User: The target is a STAS/SEC14 domain-containing protein from Paenibacillaceae.

Target sequence: MFKIEYFPAKNRVVCTVESITMDEVSSYQKEYTEAMKKVKPGFTGLTDLSKGKLFTQEVAVALAPLGEMSVEKGLTKWAYYTGSAVSKMQMKRMFGDIVVSFEKLEDAEAYLNS

Starting antibody Fv, numbered sequentially along each chain: VH: QVQLQESGPGLVKPSETLSLTCTVSGFPIIFYYIHWVRQAPGKGLEWLGVIQASGKTNYNTPFTSRLTISVDTSKNQFSLKLSSVTAADTAVYYCARGYALAISHWGQGTLVTVSS VL: EIVLTQSPDFQSVTPKEKVTITCRASQSVFLELHWYQQKPDQSPKLLIKHATTLQSGIPSRFSGSGSGTDFTLTINSLEAEDAATYYCQQGLEYPVTFGQGTKLEIK

Folding the sequences together gives this model.
């Protein structure tokens, strides 16, 4: 279960993720690609994992190319809101060293706005 | 517009330190890894190691005692130093850009010969 | 460490023929397998990333297939300019490894 939203006023993509199964990978890729058609260069991103489960390695590998697509579209910052402990290694596999995680939403938003 | 260019001495004496610089342009270095790969004459590709813009490195196991990779982000420059060289270190040396471990763009390479 | 074994080491081929090159990984790399072309005295050039994705600017006669441990690079109609050495590379884990290479020559 996931939701991908683009907020034009902040030029920001927000991904809310509870889980992504292999059955959902294609839908996630499609919706993310549609969001990338809307972003302007300089956009920021937020992944809300506060109620999320860890991805399987198979899912993480399948989604990894979306990170490079985002950089090509002009991504500047991406924040992960975990609300608790979430494996940074899995997110780092998807997005390399641009992964910065936060336990509090306001800290994630402050980072994206800086 | 992505460019990587290796530079450094083409000849190094045995037991000395091989020192190379990779100057990059046309991409934001914070999103990419810089890999070093070498190729001995007539041989295959051998991965040496990688560095992130933060300075974090990972080295191939045979080189952990001899290899240093570093970055100067103010100059968009990456450096490779390989100590205690022998004739077995004669190779073309490449720097290359990867999105993490997916290598996409390669420099032209520079031949380094280790000879007395 | 993940070992990549290419087959064949060498192939002499006729223009317009279909050519396949295989790469076998010693353990699963999922889709993190990339293919490179290297012509004499040139740098490697990325052809296929993530097992199946054609790199921008690469002719459509090149394709990649497979996942897990068994991968194939296909050239559907060989052209003379395709004479080169081809390498596979895994990007799943450290150390990054390459296959030993496959040299294609034109008959």
């Amino acid at each position: 279960m996931f939701k991908i939203e683009y907020f034009p006023a902040k030029n920001r993509v927000v991904c809310t993720v509870e889980s992504i199964t292999m059955d959902e990978v294609s839908s996630y890729q499609k919706e993310y690609t549609e969001a990338m058609k809307k972003v302007k260069p300089g956009f920021t991103g937020l992944t809300d994992l506060s109620k999320g489960k860890l991805f399987t390695q198979e899912v993480a590998v399948a989604l990894a190319p979306l990170g490079e697509m985002s950089v090509e579209k002009g991504l500047t910052k991406w924040a992960y809101y975990t609300g608790s402990a979430v494996s940074k290694m899995q997110m780092k596999r998807m997005f390399g060293d641009i992964v910065v995680s936060f336990e509090k939403l306001e800290d994630a938003e402050a980072y994206l706005n800086s | 517009q992505v460019q990587l260019q290796e530079s450094g001495p083409g000849l190094v004496k045995p037991s000395e330190t091989l020192s190379l610089t990779c100057t990059v342009s046309g991409f934001p270095i914070i999103f990419y890894y810089i890999h070093w790969v070498r190729q001995a004459p007539g041989k295959g590709l051998e991965w040496l190691g990688v560095i992130q813009a933060s300075g974090k490195t990972n080295y191939n196991t045979p080189f952990t005692s001899r290899l240093t990779i570093s970055v100067d982000t103010s100059k968009n420059q990456f450096s490779l130093k390989l100590s205690s060289v022998t004739a077995a270190d004669t190779a073309v040396y490449y720097c290359a850009r990867g999105y993490a471990l997916a290598i996409s763009h390669w420099g032209q390479g520079t031949l380094v010969t280790v000879s007395s | 460490e993940i070992v990549l074994t290419q087959s064949p080491d060498f192939q002499s081929v006729t223009p317009k023929e279909k050519v396949t090159i295989t790469c076998r990984a010693s353990q699963s790399v999922f889709l993190e397998l990339h293919w490179y072309q290297q012509k004499p005295d040139q740098s490697p050039k990325l052809l296929i990333k993530h097992a199946t994705t054609l790199q921008s600017g690469i002719p459509s006669r090149f394709s990649g297939s497979g996942s897990g441990t068994d991968f194939t690079l296909t050239i559907n109609s060989l052209e003379a300019e395709d004479a080169a050495t081809y390498y596979c590379q895994q990007g799943l884990e450290y150390p990054v490894t390459f296959g030993q290479g496959t040299k294609l020559e034109i008959k």

Every structure and binding effect discussed here is computed, not measured.

Does heavy-chain Y to W at position 99, with light-chain G to H at position 91, improve binding?

Advisor: No, predicted binding is worse. Heavy-chain Y99 lies against target G67 and E68, while light-chain G91 has no steady contact. Both replacements add bulk, but the mutant cannot be placed reliably, and neither can be blamed alone.

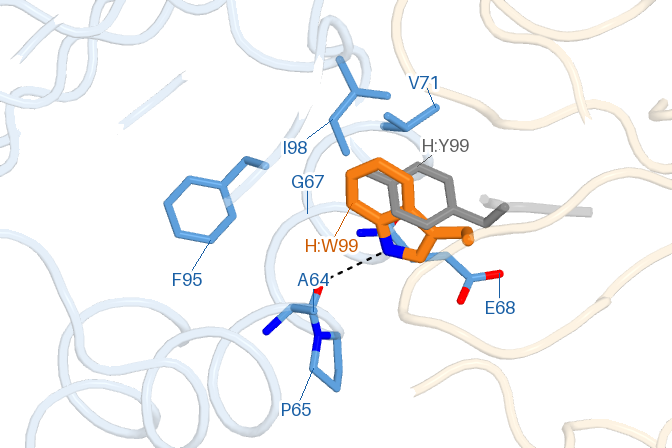
Heavy-chain Y to W at position 99 near target G67 and E68, with the old side chain gray, the new one orange and target residues blue. Each close-up shows one of several predicted models, with close polar atoms joined by dashes; the text follows the consensus of the predictions, so the two can differ.

User: Following heavy-chain Y to I at position 33, how does the binder compare with the start?

Advisor: It is predicted to bind far worse. Heavy-chain Y33 only grazes target G96 and D97, and the mutant's pose is uncertain, so the contacts do not explain so large a loss.

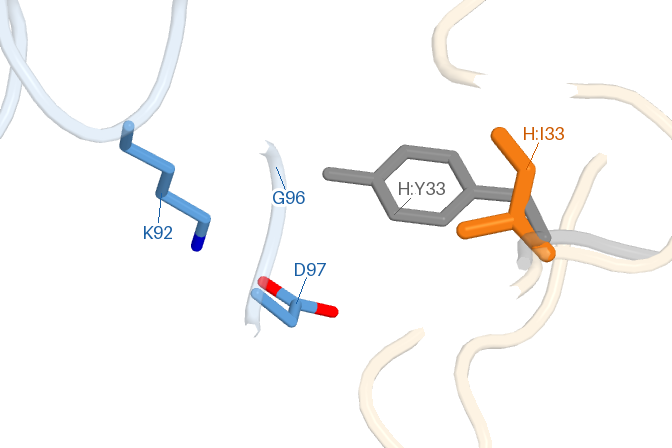
Heavy-chain Y to I at position 33, overlaid on the earlier pose near target G96 and D97.

User: Is light-chain F to W at position 30, with light-chain G to D at position 91, expected to enhance or reduce affinity?

Advisor: It is expected to reduce it. Light-chain F30 rests on target Q57 and V61. A larger ring or a new charge might fit poorly, but the mutant has no dependable pose and the two effects cannot be separated.

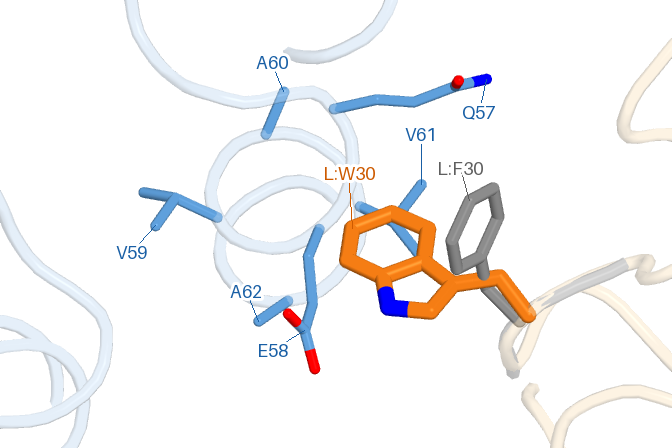
Light-chain F to W at position 30, overlaid on the earlier pose near target Q57 and V61.

User: Does heavy-chain Y to H at position 99 reduce affinity?

Advisor: Yes, predicted affinity falls sharply. Target G67 has no side chain, leaving a patch of helix beside E68 that tyrosine can cover. The smaller, more polar histidine may cover it poorly, though its placement is unresolved.

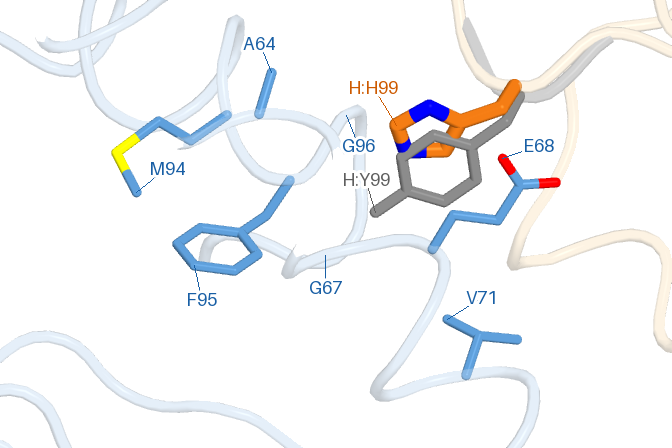
Heavy-chain Y to H at position 99, overlaid on the earlier pose near target G67 and E68.

User: Tell me whether light-chain L to I at position 92 gains or loses affinity.

Advisor: It loses predicted affinity. The leucine just brushes target Q57 and V61. Isoleucine branches closer to the backbone, which might disturb the loop, but there is no reliable pose to support that.

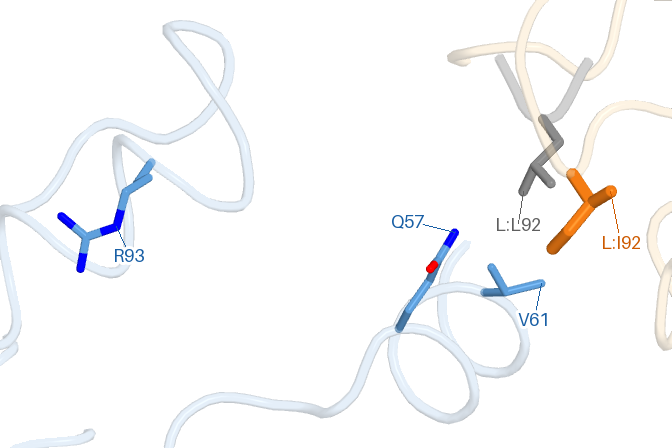
Light-chain L to I at position 92, near target Q57, V61 and R93.

User: Does light-chain E to K at position 32 improve binding?

Advisor: No, predicted binding is far worse. Light-chain E32 sits against the nonpolar target V61. A long, positive side chain may be unwelcome there, although where the lysine ends up is unclear.

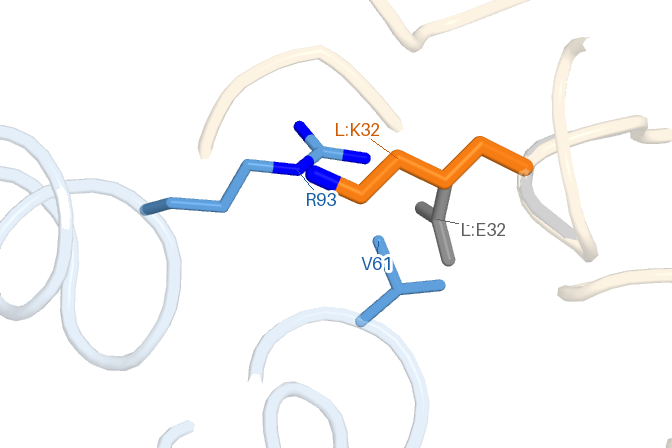
Light-chain E to K at position 32, overlaid on the earlier pose near target V61 and R93.

User: After heavy-chain Y to F at position 99 and light-chain G to D at position 91, how does the binder compare with the start?

Advisor: It is predicted to bind far worse. The ring that meets target G67 and E68 loses its hydroxyl, and a flexible light-chain glycine becomes charged. Either could be responsible, and the new contacts are uncertain.

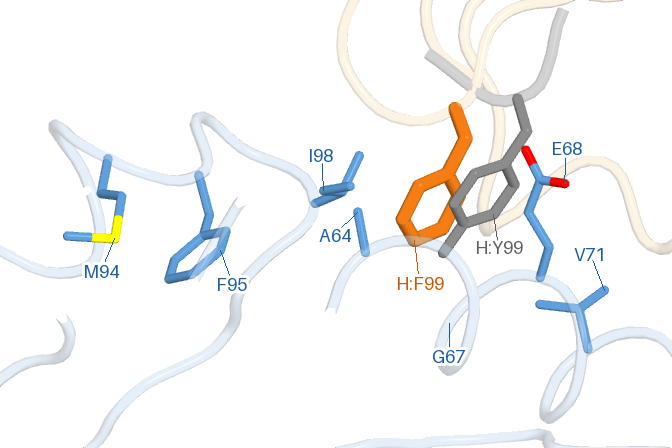
Heavy-chain Y to F at position 99, near target G67 and E68.

User: Is heavy-chain Q to D at position 52, with light-chain L to F at position 92, expected to enhance or reduce affinity?

Advisor: A reduction is expected. Heavy-chain Q52 touches target D97, so an aspartate could bring like charges together. However, the light-chain mutation also adds bulk near target Q57 and V61, and no trustworthy pose settles the cause.

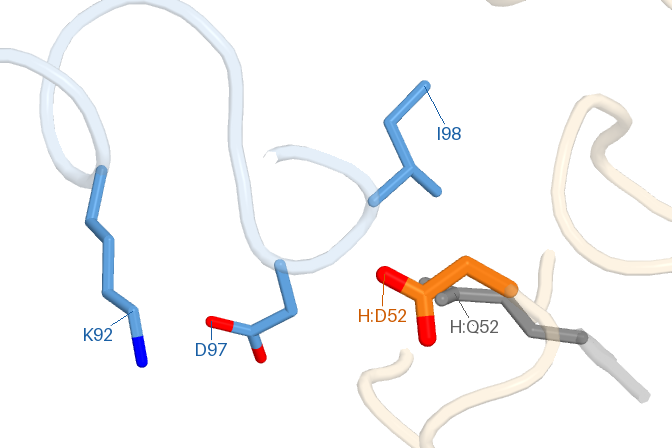
Heavy-chain Q to D at position 52, near target D97 and I98.

User: Does heavy-chain A to L at position 100, with light-chain L to T at position 31, reduce affinity?

Advisor: No, predicted affinity rises greatly. Heavy-chain A100 has no steady contact, whereas leucine reaches target F95. Light-chain residue 31 only skims target V61 before and after. The new hydrophobic contact is a plausible cause, though neither mutation is tested alone. Both carry forward into the best design so far.

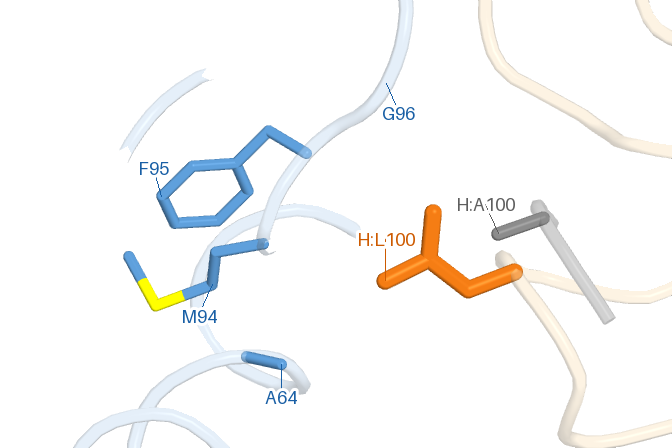
Heavy-chain A to L at position 100, near target M94 and F95.

User: Tell me whether light-chain E to A at position 32 gains or loses affinity on that background.

Advisor: It gains predicted affinity and is kept. Alanine touches target V61 less than glutamate does, so extra packing is an unlikely reason. Given the lysine result, the benefit may come from removing a long, charged group that is costly to shield from water beside a valine.

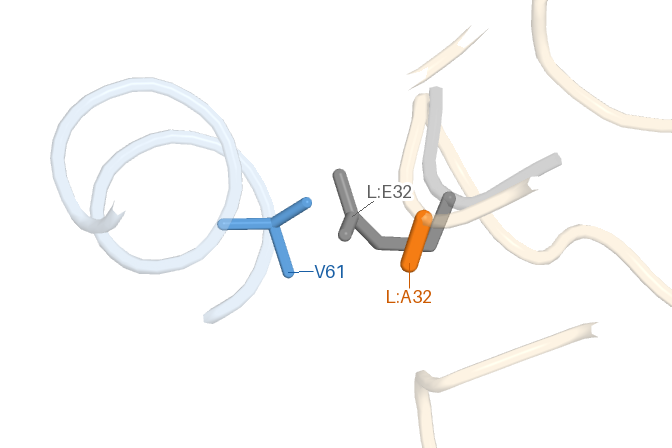
Light-chain E to A at position 32, beside target V61.

User: Does heavy-chain L to I at position 100 improve binding?

Advisor: No, it is predicted to be roughly neutral. In the best design so far, heavy-chain L100 now leans on target I98. Isoleucine meets target R93 and G96 instead, and light-chain L92 gains a backbone hydrogen bond to target R93. The exchange seems even, and leucine stays.

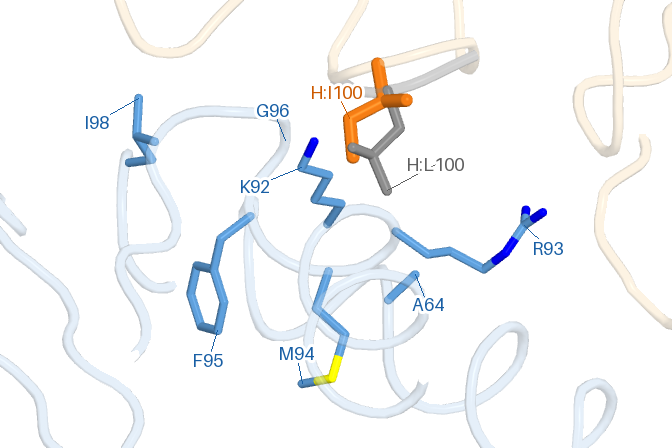
Heavy-chain L to I at position 100, near target R93, G96 and I98.

User: Following light-chain H to K at position 50, how does the binder compare with the best design so far?

Advisor: Its predicted binding is worse. Both residues contact target P65, and lysine adds a hydrogen bond to the backbone of target V61, so the contacts do not account for the loss. Partly burying a charge may cost more than that bond returns.

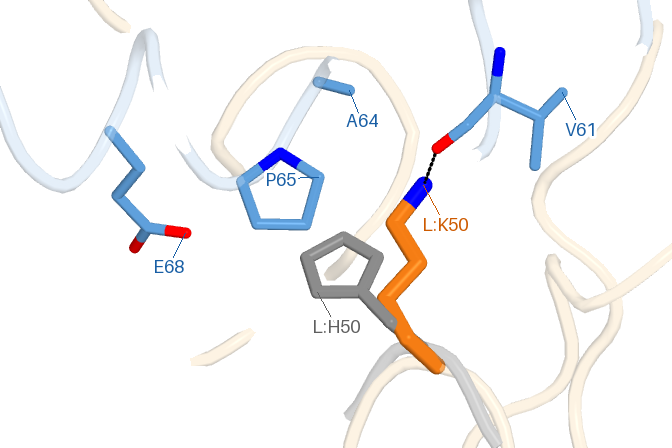
Light-chain H to K at position 50, near target V61 and P65.

User: Is heavy-chain F to V at position 31 expected to enhance or reduce affinity?

Advisor: It is expected to reduce it. Phenylalanine spans target V71, L75 and T76, while valine keeps V71 and picks up I98 but gives up the other two. Elsewhere, heavy-chain Y99 gains target V71, heavy-chain L100 gains target G96, and light-chain L92 forms a backbone hydrogen bond to target R93. These apparently cannot replace the ring's broad coverage.

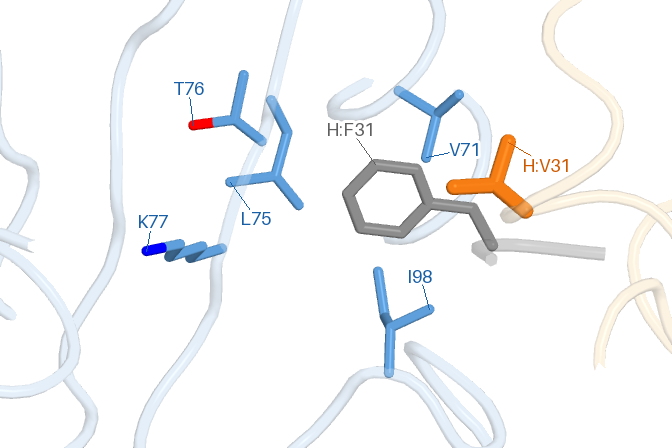
Heavy-chain F to V at position 31, near target V71, L75, T76 and I98.

User: Does heavy-chain Y to R at position 99, with light-chain A to T at position 32, reduce affinity?

Advisor: Yes, computed affinity drops steeply. Arginine touches target E68 without forming a salt bridge and loses tyrosine's contact with G67. Threonine, like alanine, hardly reaches target V61. Losing the tyrosine is the likelier cause given the histidine mutant, but this pair does not isolate it.

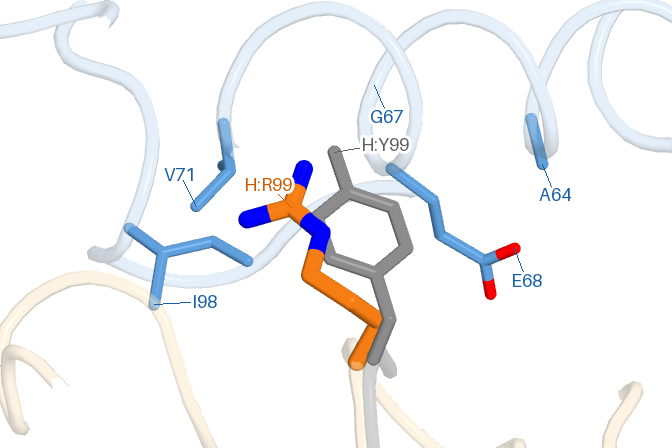
Heavy-chain Y to R at position 99, near target G67 and E68.

User: Tell me whether heavy-chain Y to W at position 32 gains or loses affinity.

Advisor: Neither; predicted affinity is about the same. Tryptophan keeps tyrosine's contact with target V71 and extends to E68. Either ring seems adequate, so tyrosine remains.

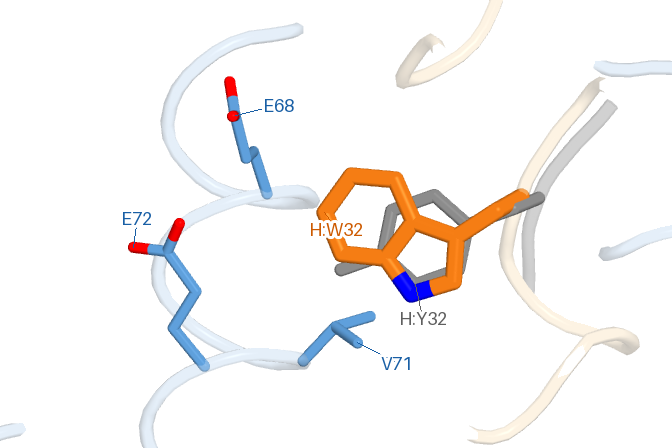
Heavy-chain Y to W at position 32, near target E68 and V71.

User: Does heavy-chain Y to R at position 33 improve binding?

Advisor: No, the predicted effect is roughly neutral. Heavy-chain Y33 now rests on target I98. Arginine trades that for a salt bridge with target D97, while the bridge between light-chain K49 and target E68 disappears. The gain and losses may cancel, and the mutation is not kept.

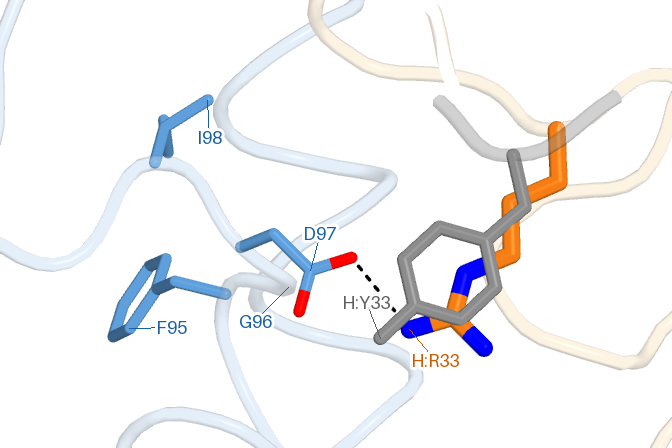
Heavy-chain Y to R at position 33, near target D97 and I98.

User: Following heavy-chain F to A at position 31 and heavy-chain Y to N at position 99, how does the binder compare with the best design so far?

Advisor: It is predicted to bind worse. Alanine keeps target V71 but loses L75 and T76, and asparagine keeps target E68 but loses G67. Heavy-chain S54 gains a backbone hydrogen bond to target D97, and light-chain H50 gains a hydrogen bond to target E68. These seem not to make up for two missing rings, though each mutation's share of the loss is unknown.

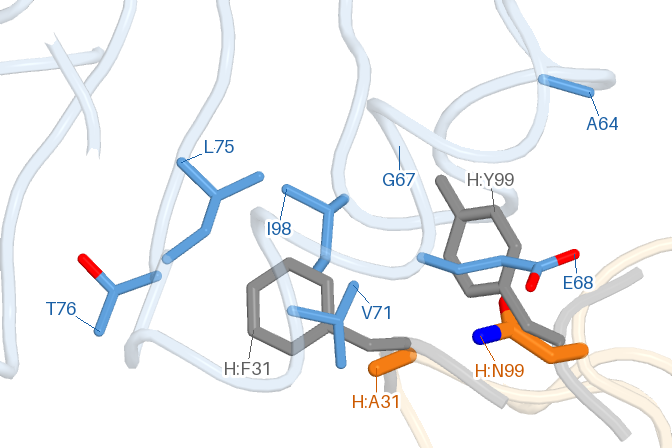
Heavy-chain F to A at position 31 and Y to N at position 99, near target G67, E68, V71, L75 and T76.

User: Is heavy-chain Y to F at position 33 expected to enhance or reduce affinity?

Advisor: It is expected to enhance it, and the mutation is kept. Both rings lie against target I98, so the contacts alone do not show why. Dropping the hydroxyl may suit this nonpolar neighbor while preserving a reach that the isoleucine mutant lacks.

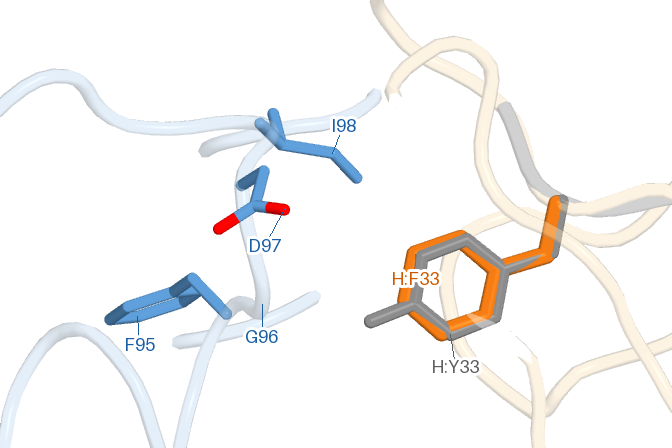
Heavy-chain Y to F at position 33, near target D97 and I98.

User: Which design is best overall?

Advisor: It combines heavy-chain Y to F at position 33 and A to L at position 100 with light-chain L to T at position 31 and E to A at position 32. It is predicted to bind far better than the start, and its interface is modelled with confidence.

Final sequence: VH: QVQLQESGPGLVKPSETLSLTCTVSGFPIIFYFIHWVRQAPGKGLEWLGVIQASGKTNYNTPFTSRLTISVDTSKNQFSLKLSSVTAADTAVYYCARGYLLAISHWGQGTLVTVSS VL: EIVLTQSPDFQSVTPKEKVTITCRASQSVFTALHWYQQKPDQSPKLLIKHATTLQSGIPSRFSGSGSGTDFTLTINSLEAEDAATYYCQQGLEYPVTFGQGTKLEIK

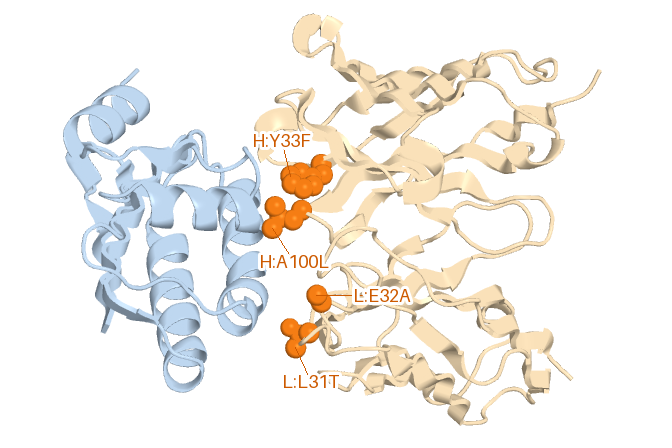
The whole final complex, with the target pale blue, the binder pale orange and the side chains that differ from the start as orange spheres.

User: What does this target want from a binder?

Advisor: The predictions favor rings along the target's helical surface and the adjoining loop. Heavy-chain Y99 covers target G67 and E68, heavy-chain F31 spans target V71, L75 and T76, and tyrosine or tryptophan at heavy-chain position 32 meets target V71. Light-chain F30 lies on target Q57, E58 and V61, with light-chain H50 on target P65 and light-chain L92 on target Q57.

Around target F95 and I98, they favor nonpolar side chains: leucine or isoleucine at heavy-chain position 100 and phenylalanine at heavy-chain position 33. Beside target V61, they prefer a small, uncharged alanine at light-chain position 32. Polar contacts complete the final model, with heavy-chain Q52 and S54 hydrogen bonding to target D97 and heavy-chain R97 forming a salt bridge with target E68.

The predictions argue against replacing heavy-chain Y99, shrinking heavy-chain F31, placing lysine at light-chain position 32 or 50, or placing isoleucine at heavy-chain position 33 or light-chain position 92. Mutants that replace light-chain G91 also fare worse, though each carries a second mutation. At this site, added hydrogen bonds do not appear to repay lost aromatic packing.